A binder for this site on ribosome-binding factor A from Thermoleophilia has to handle mixed chemistry. The target's loops expose hydrophobic side chains beside backbone groups that need hydrogen-bond partners, and the flanking helices carry charges of both signs. The starting design lays two helices across this surface.

Target sequence: MRRVNEAVREVLSTRITEDLKDPRIGFVTVTAVETSPDLRRARVYVSVLGDEAERERTLAGLRSAHGLLQRALAEELHLKRTPTLEFVYDASIDRSLRLQGLISGVRRGREGDER

Starting binder: MSIKERREERREIFMMNFRRTLRVFLRETRDIREAGKGGDGELAEELLRLTHREFMMDVAFNLRILMRREREDEREEEEEEQ

All structures here are model-generated, and the effects on binding are predicted from them, not measured. Each variant makes swaps in the parent sequence, meaning the best binder so far, and is compared with it.

The first variant combines F18V and E28F. Binder F18 rests against target F27, while binder E28 touches target G50, hydrogen-bonds to the backbone of D51 and forms a salt bridge with R95. Predicted affinity falls sharply, and the parent sequence stays. The model cannot place this variant reliably, so there are no new contacts to read, and either swap could be responsible.

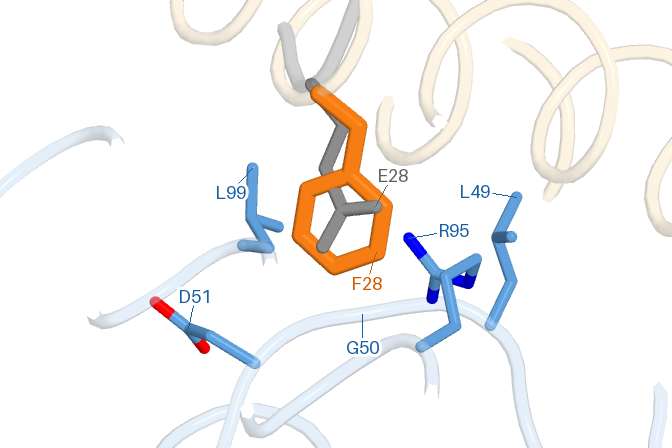
E28F near target G50, D51 and R95, with the old side chain gray, the new one orange and target residues blue. Dashes in these pictures mark polar contacts in a single prediction; the text follows the consensus of the predictions, so the two can differ.

Next comes F18Q alone, at the same contact with target F27. The variant scores far below the parent sequence and is dropped. Again no dependable pose emerges, but with a single swap the inference is simpler: a polar amide is probably a poor substitute for a phenyl ring against an aromatic partner.

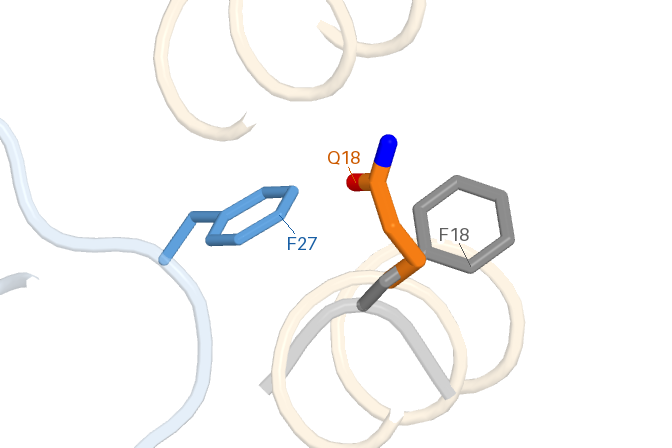
F18Q beside target F27.

D58H changes an aspartate on the binder's second helix that lies against target F27 and hydrogen-bonds to target T29. The swap is predicted to strengthen binding greatly, and it enters the parent sequence. Histidine keeps both interactions and also reaches target S47, V48 and L49, while binder T21 gains contact with that same leucine. The ring probably fills space that aspartate leaves empty, and it avoids holding a carboxylate against a largely nonpolar patch.

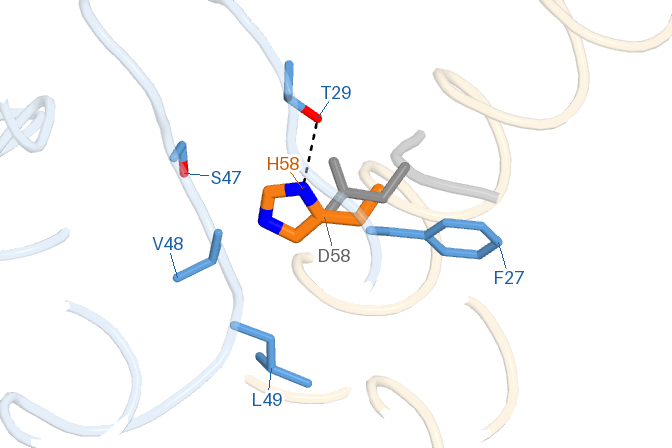
D58H among target F27, T29, S47, V48 and L49.

R27E and E28K reverse two adjacent charges. Binder R27 only grazes target D51 and E54, whereas binder E28 meets target G50 and the D51 backbone. The pair is computed to be unfavorable and is not kept. The new glutamate has no stable partner, the lysine just brushes target Q100, and the second helix loses contacts with target R98 and L102. Lysine cannot accept a hydrogen bond as glutamate does, which may contribute.

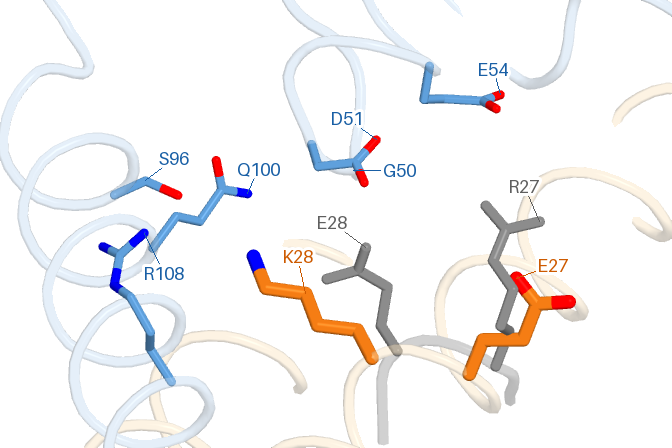
R27E and E28K with target G50, D51, E54 and Q100.

R27H and E28T replace the same two residues, beside target G50, D51 and E54. Predicted affinity is essentially unchanged, so the parent sequence stands. Histidine makes no lasting contact, and threonine only skims target G50. The backbone hydrogen bond from binder E28 therefore seems dispensable, and its loss alone is unlikely to explain the result of the charge reversal.

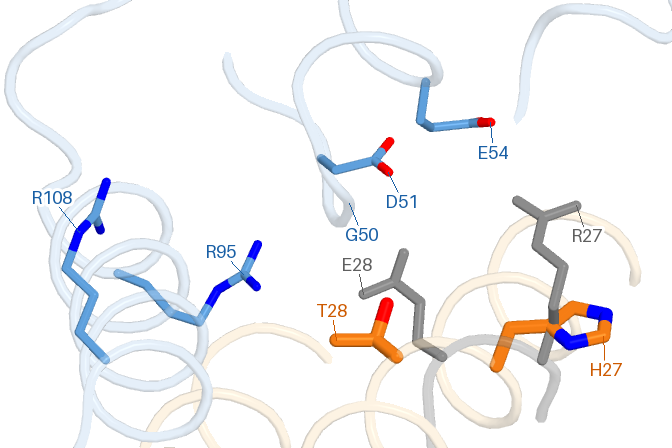
R27H and E28T with target G50, D51, E54 and R95.

H58R replaces the histidine that bonds to target T29 and sits against F27, S47, V48 and L49. By the model, this variant is much less likely to bind, and histidine stays. Arginine retains most of those contacts and even adds hydrogen bonds to target S47, but binder T21 loses target L49, and binder F61 loses target S13 and T29. The long, charged side chain may fit only at its neighbors' expense.

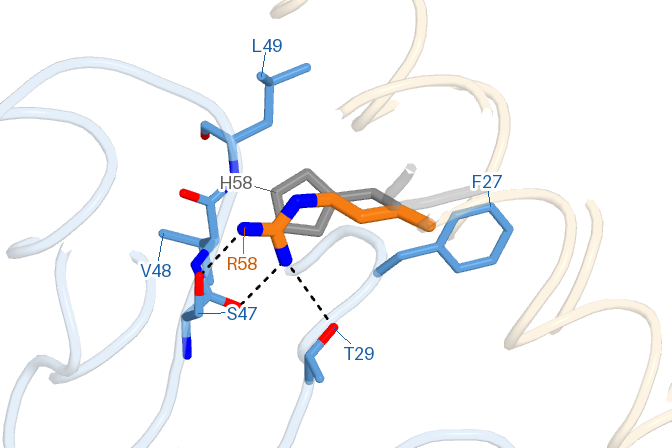
H58R among target F27, T29, S47, V48 and L49.

N17Q and L43E alter an asparagine lying on target G26 and F27 and a leucine touching target L102. Predicted affinity rises, and both swaps are carried forward. Glutamine keeps the old contacts and, with one more methylene, reaches the backbone of target I16 and L20 to form hydrogen bonds. The glutamate makes a salt bridge with target R98. Either gain is a plausible cause, and this variant cannot separate them.

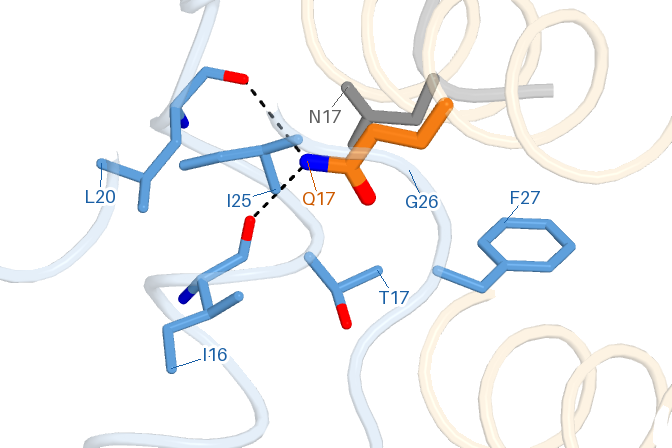
N17Q with target I16, L20, G26 and F27.

F61H comes with L66F. Binder F61 touches target S13 and T29, while binder L66 has no regular contact with the target. The variant scores above the parent sequence and replaces it. Histidine keeps only the target T29 contact, and the new phenylalanine finds no partner, so the local contacts do not explain the gain. Elsewhere, binder E34 pairs with target R110, binder A35 meets target V106, and binder N62 bonds to the backbone of target V28, although binder T21 loses target L49. The helices may be settling a little differently.

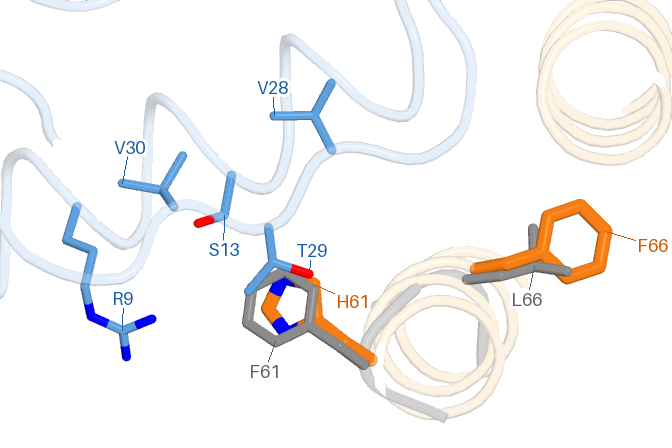
F61H and L66F with target S13, V28 and T29.

I32R and D40E act near the target's last helix, where the isoleucine touches target L99 and the aspartate touches target L102. The variant scores about level with the parent sequence and is not adopted. Neither new side chain holds a contact, and binder E34 and A35 also let go of that helix. This edge of the interface apparently contributes little.

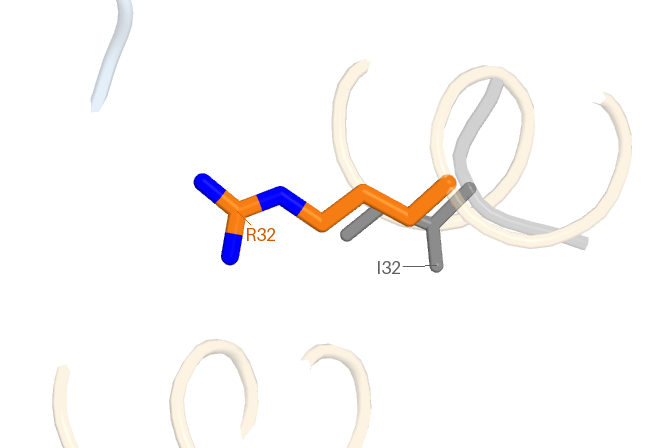
I32R, with no target residue near enough to be drawn.

A35G and H58Y change an alanine against target L102 and V106, and the histidine that now contacts target T29, S47, V48 and L49. Together they are predicted to weaken binding, and neither is kept. Tyrosine trades the hydrogen bond to target T29 for bonds to S47 and the V48 backbone. Glycine loses the alanine's contacts, and binder R20 and E28 each lose a bond to the target's backbone. Tyrosine may be too large here, but glycine also tends to destabilize helices.

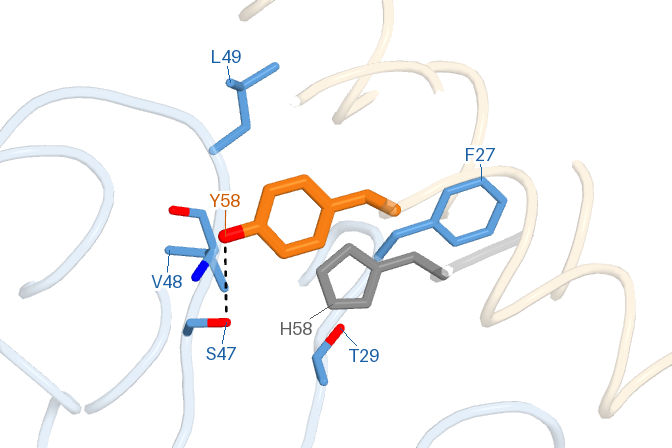
H58Y among target F27, T29, S47, V48 and L49.

F18V is now paired with E34L, replacing the ring on target F27 and the glutamate that bridges to target R110. Predicted affinity falls, leaving the parent sequence in place. Valine still touches target F27, but leucine has no steady partner. The first helix loses contacts with target E18, D19 and K21 while gaining one with P23. A smaller, beta-branched residue may seat that helix less well, though the swaps are confounded.

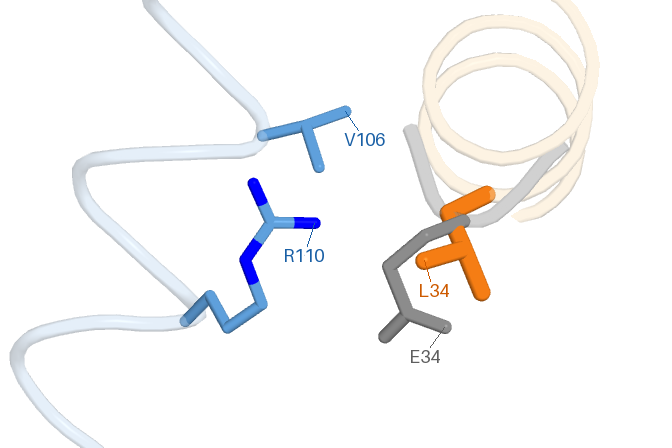
E34L with target V106 and R110.

L50Y and N62M both lie on the second helix. The leucine makes glancing contact with target R98, and the asparagine touches target F27 while hydrogen-bonding to T17 and the V28 backbone. The variant scores below the parent sequence and is set aside. Tyrosine leans on target R95, and methionine touches target T17 and F27 without either hydrogen bond. Binder H58 also loses target L49, among other changes. The added nonpolar contact may not repay the loss of well-placed polar bonds.

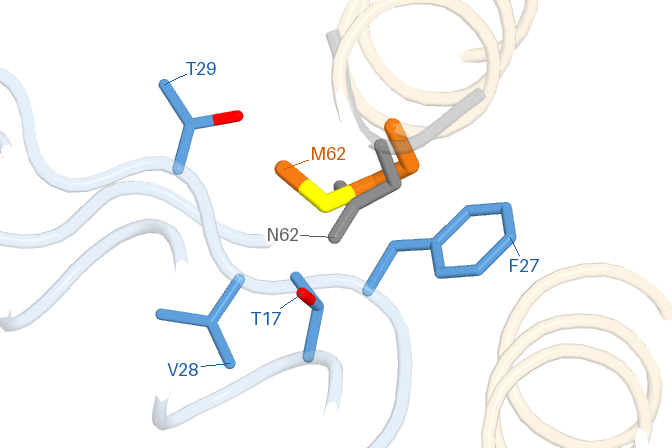
N62M with target T17, F27, V28 and T29.

E28H and R69F replace two charged residues. The glutamate engages target G50, D51 and R95, and the arginine lies along target T14 and pairs with E18. This combination is computed to be strongly unfavorable and is discarded. Histidine touches target G50, D51 and L99, and phenylalanine stays against target T14 and E18, but both salt bridges are gone. Since an earlier parent sequence tolerates threonine at position 28, the cost may come from placing a ring there or from depriving target E18 of a positive partner.

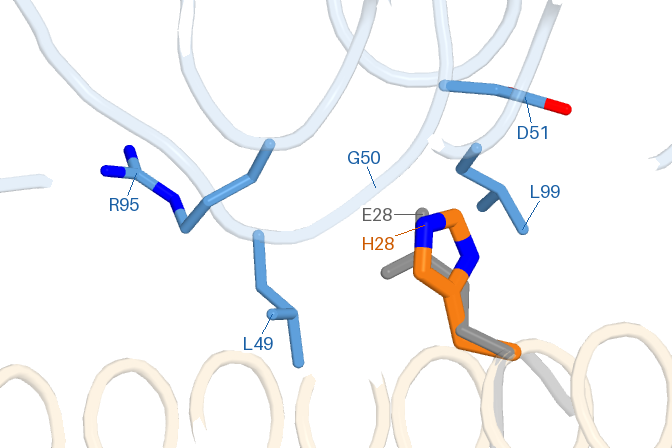
E28H with target G50, D51, R95 and L99.

E9K and F55M change a glutamate touching target K21 and a phenylalanine on target L49. Predicted affinity hardly moves, and the parent sequence is retained. Lysine forms a salt bridge with target D19 and methionine maintains the contact with target L49, while contacts with target V106 and R110 disappear. An exposed salt bridge may be worth little in water, or the gains and losses may cancel.

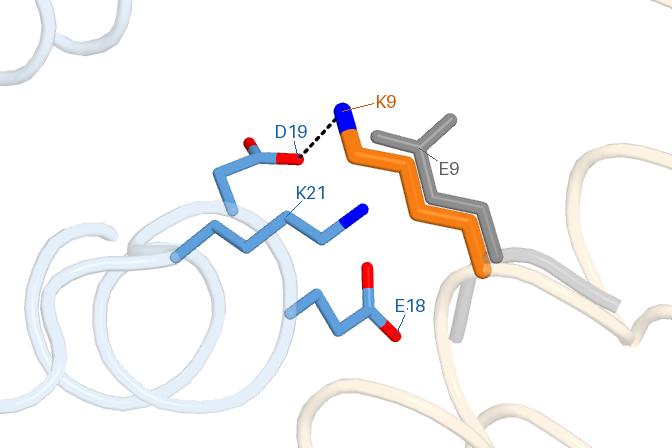
E9K with target E18, D19 and K21.

F25V and L47K replace another phenylalanine on target L49 and a leucine set against target R98, L99 and L102. By the model, the variant is about as likely to bind as the parent sequence, which stays. Valine still reaches target L49, while lysine makes no consistent contact. Further contacts with the target's last helix go, though binder R53 gains a hydrogen bond to target Q100. Once more, that helix appears forgiving.

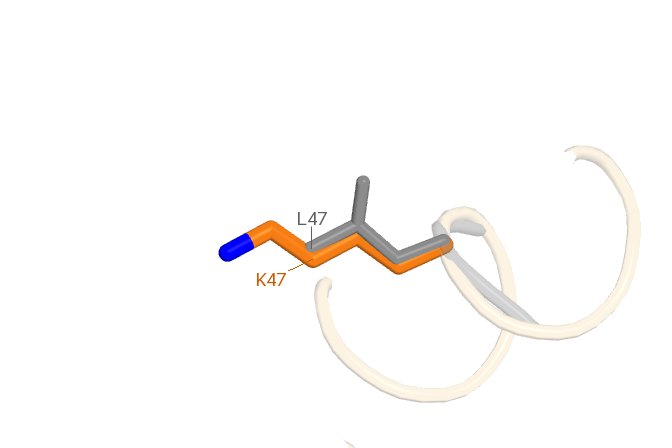
L47K, with no target residue close enough to be shown.

Q17I and E54S remove the glutamine that lies on target G26 and F27 and bonds to the I16 and L20 backbone, along with a binder glutamate touching target L49. Predicted affinity falls steeply, and both swaps are rejected. The model gives no trustworthy pose to inspect. An isoleucine side chain cannot make the glutamine's hydrogen bonds, which is a reasonable suspect, but serine could also cost packing and helix stability.

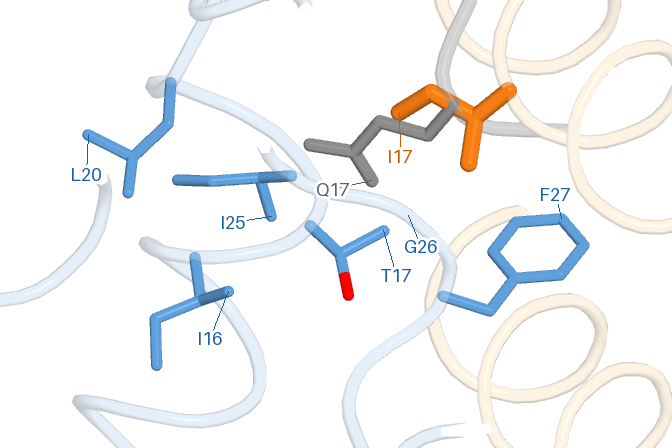
Q17I with target I16, L20, G26 and F27.

E34A, on its own, trims the glutamate that pairs with target R110. The swap is computed to be roughly neutral and is not taken up. Alanine has no stable contact, and binder A35 loses target V106. The salt bridge thus seems to add little, which points toward F18V as the costly partner of E34L, although leucine and alanine need not behave alike.

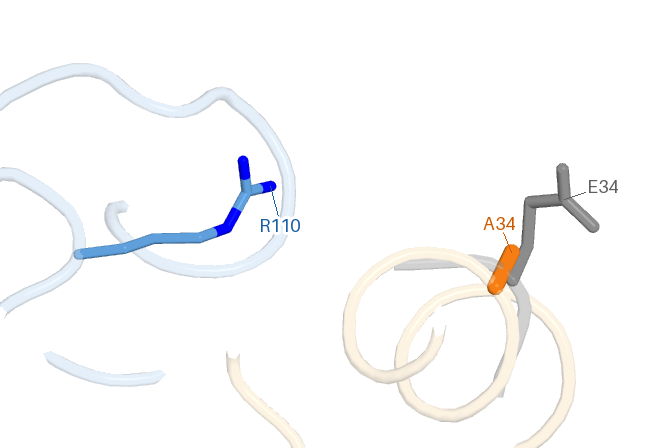
E34A with target R110.

The best design overall carries N17Q, L43E, D58H, F61H and L66F. It scores far above the starting binder, and its interface is modelled with confidence.

Final binder: MSIKERREERREIFMMQFRRTLRVFLRETRDIREAGKGGDGEEAEELLRLTHREFMMHVAHNLRIFMRREREDEREEEEEEQ

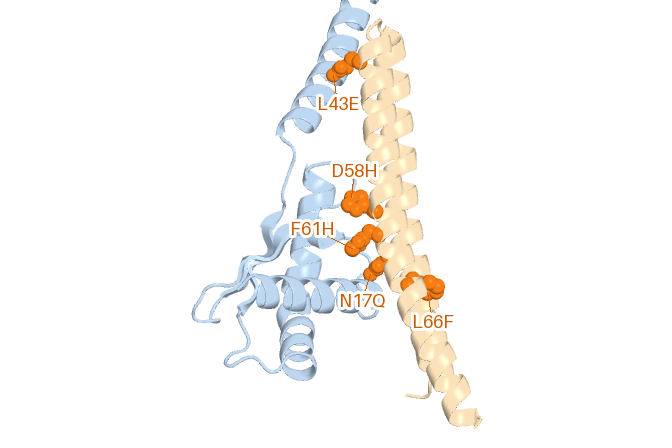
The final complex, with the target pale blue, the binder pale orange and the side chains that differ from the start as orange spheres.

The predictions favor a binder that surrounds target F27 and L49 with nonpolar surface and satisfies the polar groups nearby. The clearest preference is at binder position 58, where histidine bonds to target T29 and fits against S47, V48 and L49. Aspartate and arginine score far below it, and a variant containing tyrosine also scores lower. Binder position 18 favors phenylalanine against target F27, and glutamine there is to be avoided. Positions 25 and 55 appear to accept other hydrophobic side chains against target L49.

On the less direct evidence of paired swaps, the predictions also favor amides that reach the target's backbone, as binder Q17 and N62 do, and a positive residue at binder position 69 facing target E18. Nonpolar replacements at these three positions all occur in variants with lower predicted affinity, as do rings or lysine at position 28. Contacts with target L99, L102, V106 and R110 can be lost at little predicted cost, so the model puts a close fit around the central loops ahead of extra contacts at the rim.